Interviewer: A phenylalanine on one of the target's helices sits between two helices of the binder. The target is a thioredoxin domain-containing protein from Chlorobiales, and the binder has 90 residues.

Target: MLKIGDVAPEFELDSTDGTKVKLSDFRGKKNVLLSFYPLDFTPVCTAQNCSYSQDLSGFEQYDTVVLPISADSKFAHAAFREKYAMTHHLLSDLHRSAIKSYDVLFEPLNVSKRAYFLIGKDGLLKWMHIENELKDSRTNEELLNAVKSHVN

Starting binder: NKEEVREQLKEVTEEFGFLKDIYFIVKKNPYYKPDFTIDKEDYKFIYKTAFKKLLKEIEDFDEEDRKELEKEIKKQAKEMDKNVEEMYKQ

Predicted structure:
């Protein structure tokens, strides 16, 4: 299990921007808020991802990029992003490699739990939260407060 | 090239196995229903969007390869339409 101060596990995942995104791409440049979520097109996941698109400037104020991740394919992500006109990109963890290394697999559905990992520019875990229930989520305000408190 | 397109077609097919599994788990376990219900039209949007993108990717292939891959893609699209209609009847 990860703990605060650990080196965050590396990943390399397909992004809806057509590239592969590595955590190390942000080293020395941006803080990263990883937003693991269970499944595209479902109500809570849709609301959460749409709220990120509406408030990206809030996270950018703290030099922080939001990276939503689920086990959906890049094709599901592209359709999801298109349907809801999202302005941010989604990462596909089709093989559950990042989901497993961050220890957030929800085995009964073979999806990610809803969880957040705040990683500093130094690559260290600054804050984390894993929701007890898949239906639970945090608001952007709560996430921005966590970012403000832990990466300043 | 043809093998990259076939690999992508395989990934689309594999995702629908995953989504089908979720559909039946959720149907048996009403605890998940509010959170994990995907309606039929969203489900169709996913694979139709994927197949449309693959058909566009092969537009510039030579005629022989393009016709071969179109046939493969359209066969999978027809099979998925049938599977989704059957799935939502149950």
């Amino acid at each position: 299990m990860l703990k605060i101060g650990d080196v965050a596990p590396e990943f390399e995942l397909d992004s809806t921007d057509g590239t592969k995104v590595k955590l190390s791409d942000f080293r020395g440049k941006k803080n990263v808020l990883l937003s693991f979520y269970p499944l595209d097109f479902t109500p809570v996941c849709t609301a959460q991802n749409c709220s990120y698109s509406q408030d990206l400037s809030g996270f950018e104020q703290y030099d922080t990029v939001v990276l939503p991740i689920s086990a959906d394919s890049k094709f599901a992500h592209a359709a999801f992003r298109e349907k809801y006109a999202m302005t941010h990109h989604l990462l596909s963890d089709l093989h559950r490699s990042a989901i497993k290394s961050y220890d957030v697999l929800f085995e009964p559905l073979n999806v990610s739990k809803r969880a957040y990992f705040l990683i500093g520019k130094d690559g260290l875990l600054k804050w984390m939260h894993i929701e007890n229930e898949l239906k639970d989520s945090r608001t952007n305000e709560e996430l921005l407060n966590a970012v403000k408190s832990h990466v300043n | 090239n043809k093998e990259e397109v076939r690999e992508q077609l395989k990934e689309v097919t594999e995702e629908f196995g995953f989504l089908k599994d979720i559909y039946f788990i959720v149907k048996k376990n009403p605890y998940y229903k509010p959170d994990f219900t995907i309606d039929k039209e969203d489900y169709k949007f996913i694979y139709k969007t994927a197949f449309k993108k693959l058909l566009k990717e092969i537009e510039d292939f030579d005629e022989e390869d393009r016709k071969e891959l179109e046939k493969e893609i359209k066969k999978q699209a027809k099979e998925m339409d049938k599977n989704v209609e059957e799935m939502y009847k149950q």

What surrounds that ring?

Designer: It is target F75, touched by binder Q8, V12 and A50. Beside it lie the target's polar D72, S73 and K74, and farther along its hydrophobic L39, F41 and L109. All structures and binding effects here are computed, not measured, and may be mistaken.

Interviewer: Replacements are always in the binder, and the partners I name are the target's. The first trial is Q8→E/E15→R/F36→V. Q8 touches F75, E15 hydrogen-bonds to S73 near D72, and loop residue F36 covers P38, L39, L109 and L134.

Designer: Predicted affinity decreases. R15 trades the S73 bonds for contact with L94, and the smaller V36 keeps only L109. Either loss could matter.

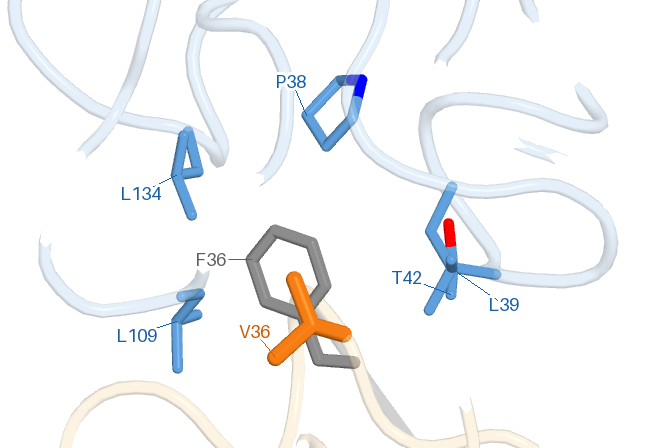
F36→V near target P38, L39, L109 and L134, with the old side chain gray, the new orange and the target blue. Each close-up shows one of several predicted models, with close polar atoms joined by dashes; only those that persist from model to model count as bonds in the text.

Interviewer: What about E11→N/E15→I/F45→W? E11 lies against L94, E15 bonds to S73, and F45 in helix 3 meets F41, A79, E82 and K83.

Designer: Predicted binding is greatly reduced. No reliable pose emerges, so contacts cannot explain it, although isoleucine's side chain cannot hydrogen-bond to S73.

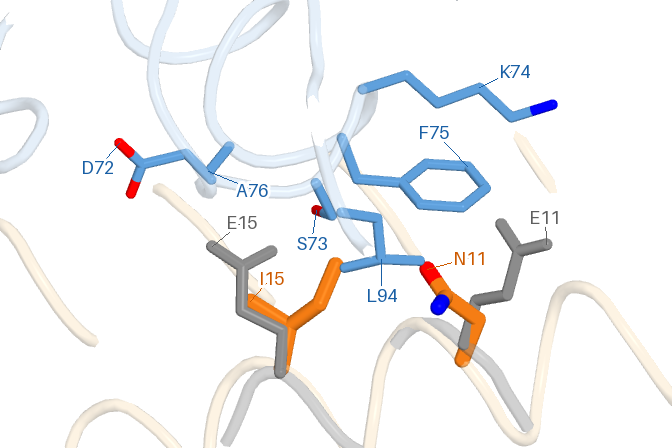
E11→N/E15→I laid onto the earlier pose, near target D72, S73 and L94.

Interviewer: And Y32→D/I46→V/A50→R? Y32 in helix 2 rests on F106 and L109, I46 on F41 and A76, and A50 on F75.

Designer: The predicted effect is negative. D32 has no lasting contact, while V46 keeps its partners and adds A79. R50 still meets F75, but binder Q8 and V12 leave it, perhaps displaced by the long arginine.

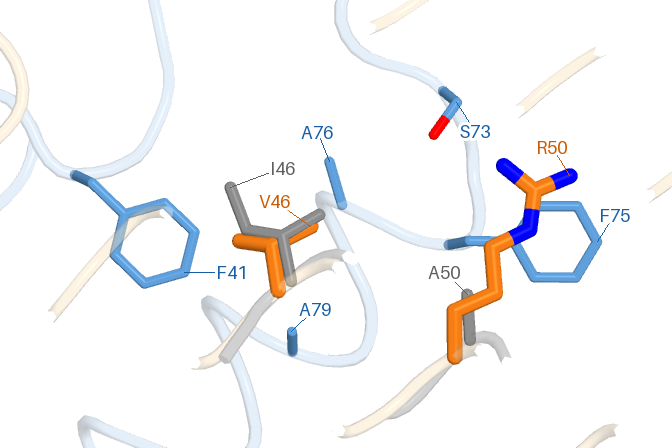
I46→V/A50→R near target F41, F75, A76 and A79.

Interviewer: F18 in helix 1 touches L39, R96 and V111, and F45 lies by F41 and K83. How does F18→E/F45→L fare?

Designer: Predicted binding is essentially unchanged. E18 forms a salt bridge with R96, possibly offsetting lost packing, and L45 keeps all its partners except E82. The starting binder remains the working design.

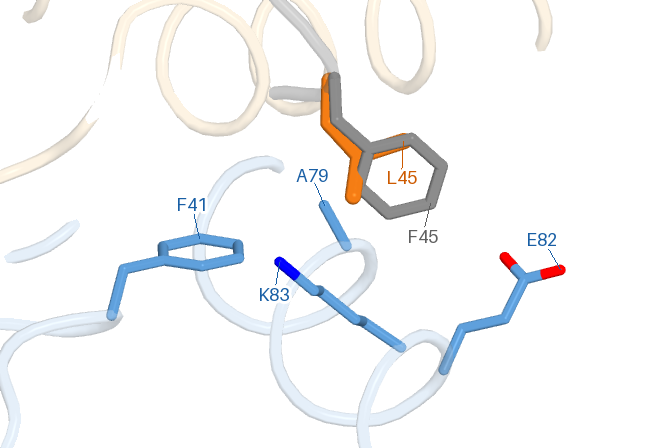
F45→L near target F41, A79, E82 and K83.

Interviewer: F18→Q/T49→P changes that same ring by R96, plus a threonine touching A79.

Designer: The pair is predicted to be tolerated. Q18 hydrogen-bonds to R96, and P49 lets go of A79, suggesting that contact contributes little.

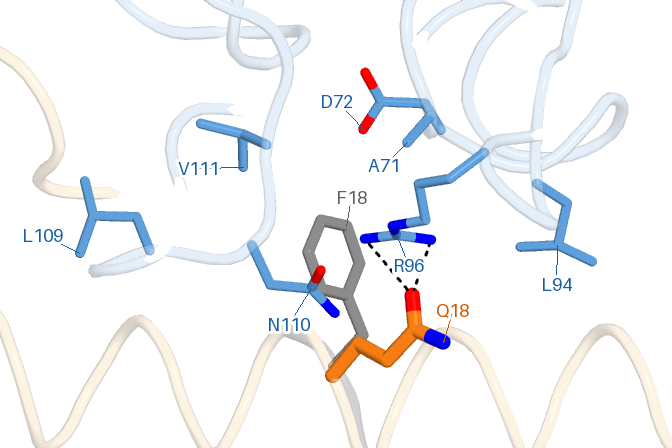
F18→Q near target R96, L109 and V111.

Interviewer: Take E11→G/L19→E/F36→W. E11 touches L94, L19 grazes L39 and D72, and F36 covers the patch around L39.

Designer: Predicted affinity decreases sharply. The binder shifts, W36 only brushes L39 and T42, and E19 has no stable partner. Tryptophan may be too bulky here, and glycine may loosen helix 1.

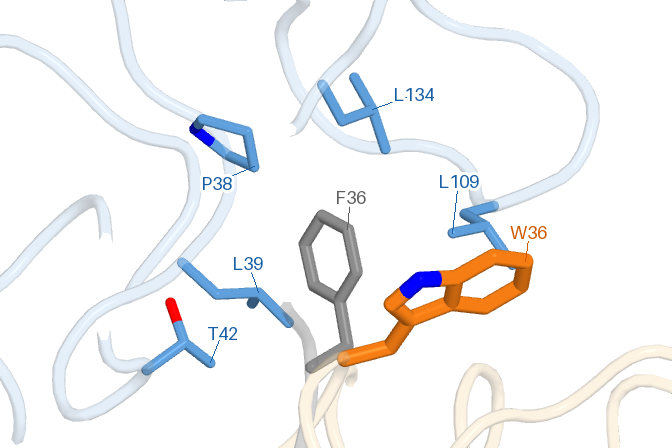
F36→W near target P38, L39, T42, L109 and L134.

Interviewer: What of I25→N/I38→M? I25 contacts L109, and I38, in the loop, contacts L39.

Designer: Predicted affinity holds about level. N25 still reaches L109, and M38 moves to F41, apparently swapping one hydrophobic partner for another.

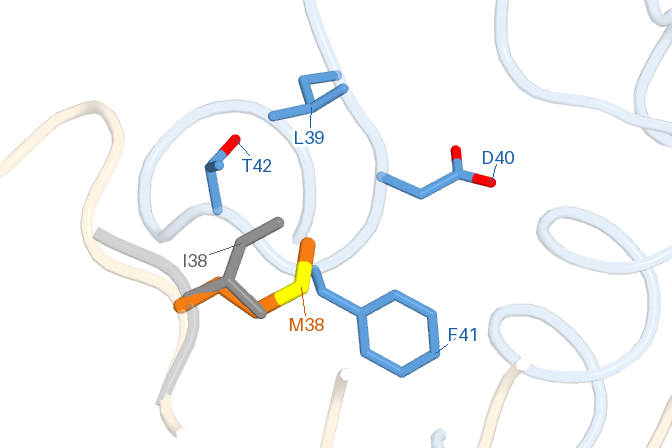
I38→M near target L39 and F41.

Interviewer: Consider Q8→N/E15→Q. Q8 lies on F75, and E15 bonds to S73 close to D72.

Designer: Predicted binding is improved, and this becomes the working design. N8 keeps F75 and hydrogen-bonds to K74. Q15 bonds to both S73 and D72, probably because an amide can donate a hydrogen bond where glutamate faced a like charge. Binder E11 also gains a bond to K74's backbone. The two replacements share the credit.

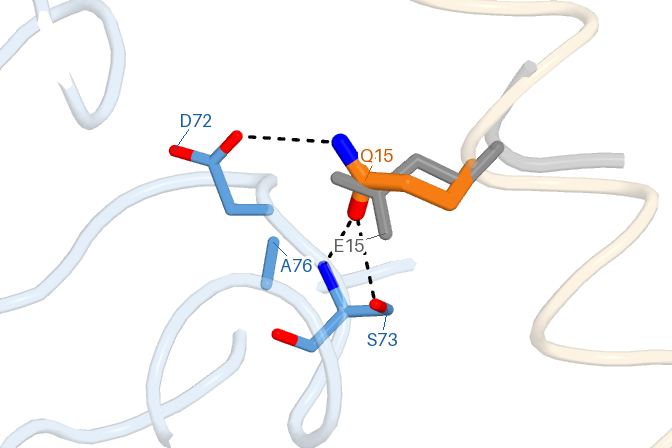
E15→Q near target D72, S73 and A76.

Interviewer: From there, E11→Y/E14→S/D42→L? E11 now touches S73, K74, F75 and L94, E14 grazes L94 and H95, and D42 packs against F41 while pairing with K83.

Designer: This is predicted to be very damaging. Y11 retains only L94, and L42 keeps F41 but cannot form the salt bridge. Losing polar links on two helices may explain it.

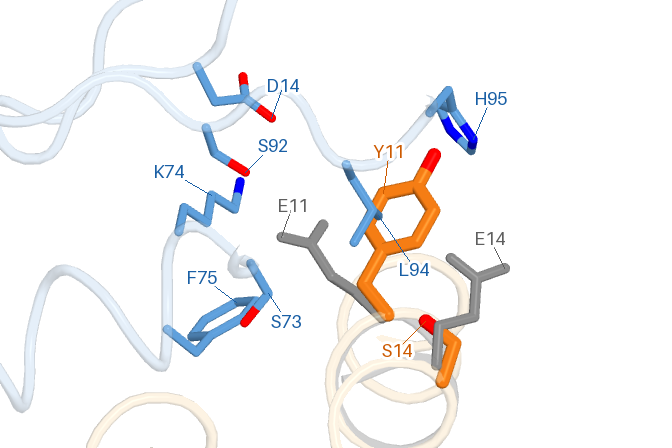
E11→Y/E14→S near target K74, F75, L94 and H95.

Interviewer: How about E11→T/Q15→L/I38→N? E11 bonds to K74's backbone, Q15 to D72 and S73, and I38 touches L39.

Designer: Predicted binding is reduced. T11 touches only F75, N38 loses its hold, and L15 hardly reaches the target. Leucine cannot replace the amide's hydrogen bonds, a plausible cause.

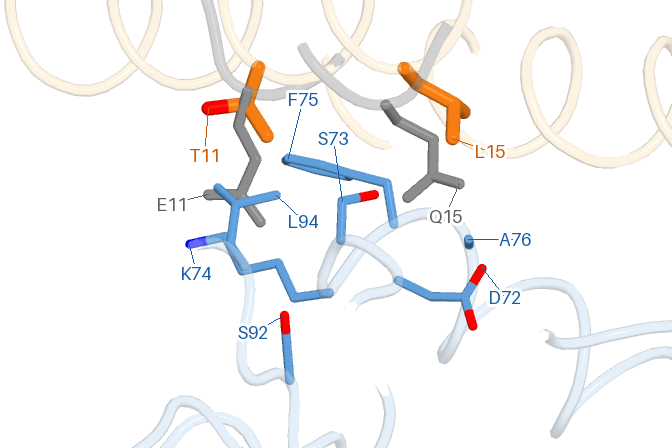
E11→T/Q15→L near target D72, S73, K74 and F75.

Interviewer: E11→K/Y32→A alters the glutamate beside K74 and the ring on F106 and L109.

Designer: The predicted effect is strongly negative. K11 puts a positive charge near K74, binder N8 loses its bond there, and A32 makes no steady contact. Repulsion and lost packing may both contribute.

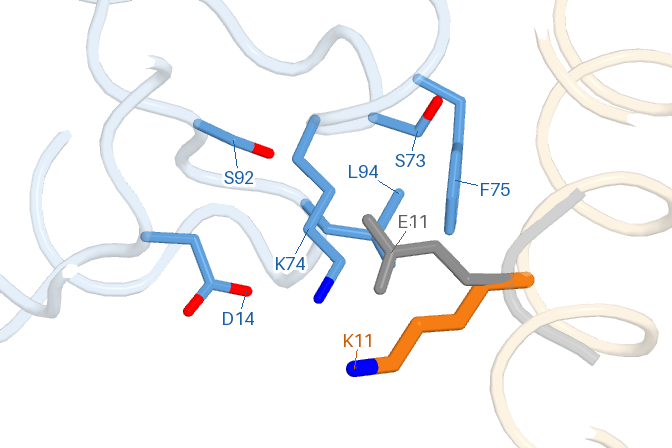
E11→K near target D14, K74 and L94.

Interviewer: And E11→I/F18→A? E11 spans S73 to F75 plus L94, and F18 now touches L39, A71, D72, R96 and V111.

Designer: Predicted binding is about the same. I11 packs against F75 and L94, while A18 loses all those partners. Neither that ring nor E11's backbone bond seems essential.

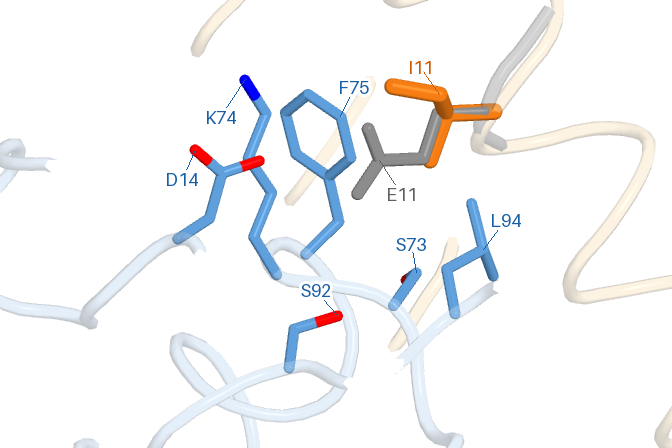
E11→I near target K74, F75 and L94.

Interviewer: With E11 by K74, F18 by R96 and I22 on L39, what does E11→W/F18→Y/I22→F do?

Designer: Predicted affinity decreases. W11 meets L94 and H95, Y18 meets L94 and R96, and F22 adds L109 and V111. However, binder Q15 loses its bond to S73's backbone and F36 leaves L39, so the larger side chains may unsettle their neighbours.

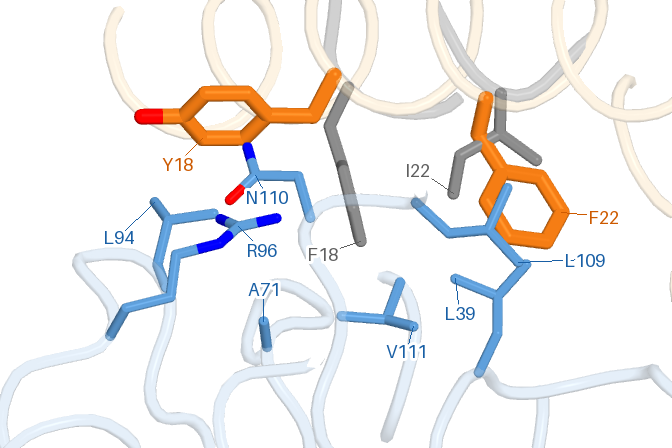
F18→Y/I22→F near target L39, R96, L109 and V111.

Interviewer: What about I22→P/A50→P, at helical positions touching L39 and F75 respectively?

Designer: Predicted binding is reduced severely. The pose moves, P22 loses L39, and binder Q15 loses a bond to S73, though P50 stays on F75. Proline probably distorts one or both helices.

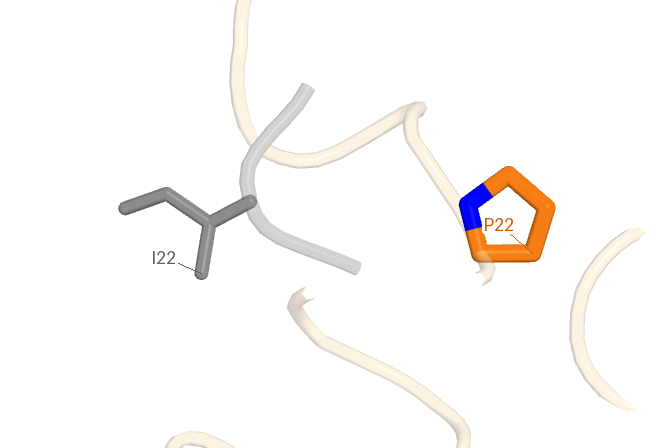
I22→P with the old binder laid onto the new pose, where no target residue is close enough to draw.

Interviewer: N8→T/Q15→K replaces the amide bonded to K74 and the one bonded to D72 and S73.

Designer: There is a large decrease in predicted affinity. K15 gains a salt bridge with D72 and a bond to A71's backbone, but no longer bonds to S73. T8 and binder E11 both lack their K74 bonds. The salt bridge apparently cannot make up for that network.

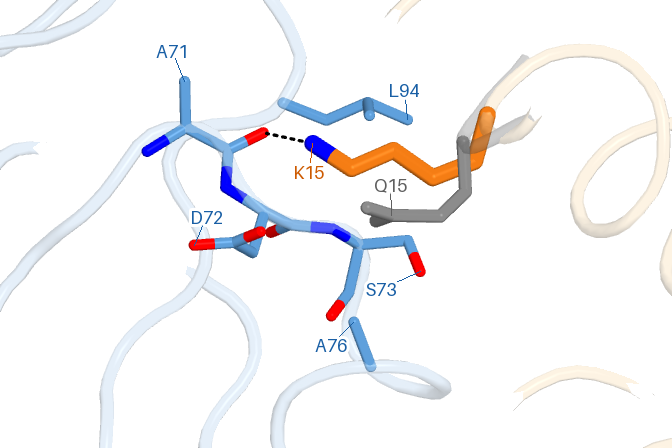
Q15→K near target A71, D72 and S73.

Interviewer: And T13→L/D35→E/F36→M? T13 has no steady partner, D35 only skims T42, P43, V44 and K135, and F36 sits on P38, L39, L109 and L134.

Designer: The combination is predicted to be advantageous and is carried forward. E35 hydrogen-bonds to T42 and the backbone of V44 and C45, and forms a salt bridge with R114. Its extra carbon probably brings the carboxylate within reach. Flexible M36 keeps the old partners and adds V111, while L13 stays off the target. No replacement is isolated.

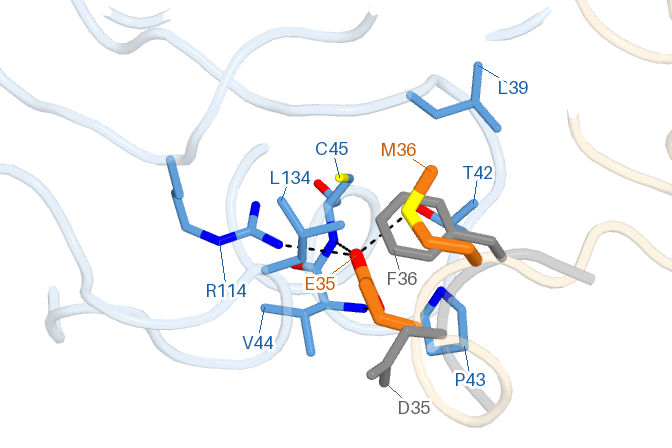
D35→E/F36→M near target L39, T42, V44, C45 and R114.

Interviewer: Which design comes out best overall?

Designer: That last one, carrying Q8→N/T13→L/E15→Q/D35→E/F36→M. Its interface is modelled with confidence, and its predicted affinity exceeds the starting binder's.

Final binder: NKEEVRENLKEVLEQFGFLKDIYFIVKKNPYYKPEMTIDKEDYKFIYKTAFKKLLKEIEDFDEEDRKELEKEIKKQAKEMDKNVEEMYKQ

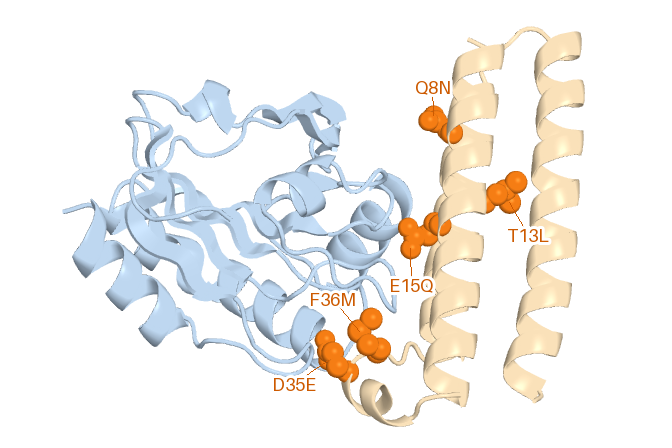
The final complex, with the target pale blue, the binder pale orange and side chains that differ from the start as orange spheres.

Interviewer: So what does this target want from a binder?

Designer: The predictions favor neutral amides at binder positions 8 and 15, bonding to target D72, S73 and K74, and glutamate at 35, reaching the backbone of target V44 and C45 and the charge of R114. They favor methionine at 36 across the target's L39 patch, and keeping binder Y32 on F106 and L109, D42 beside K83, and V12 and A50 around F75. Binder positions 18, 25 and 49 look permissive.

They disfavor positive or hydrophobic side chains at 15, lysine or large rings at 11, valine or tryptophan at 36, and proline at 22 and 50. Because every trial combines replacements, each single-position preference is an inference.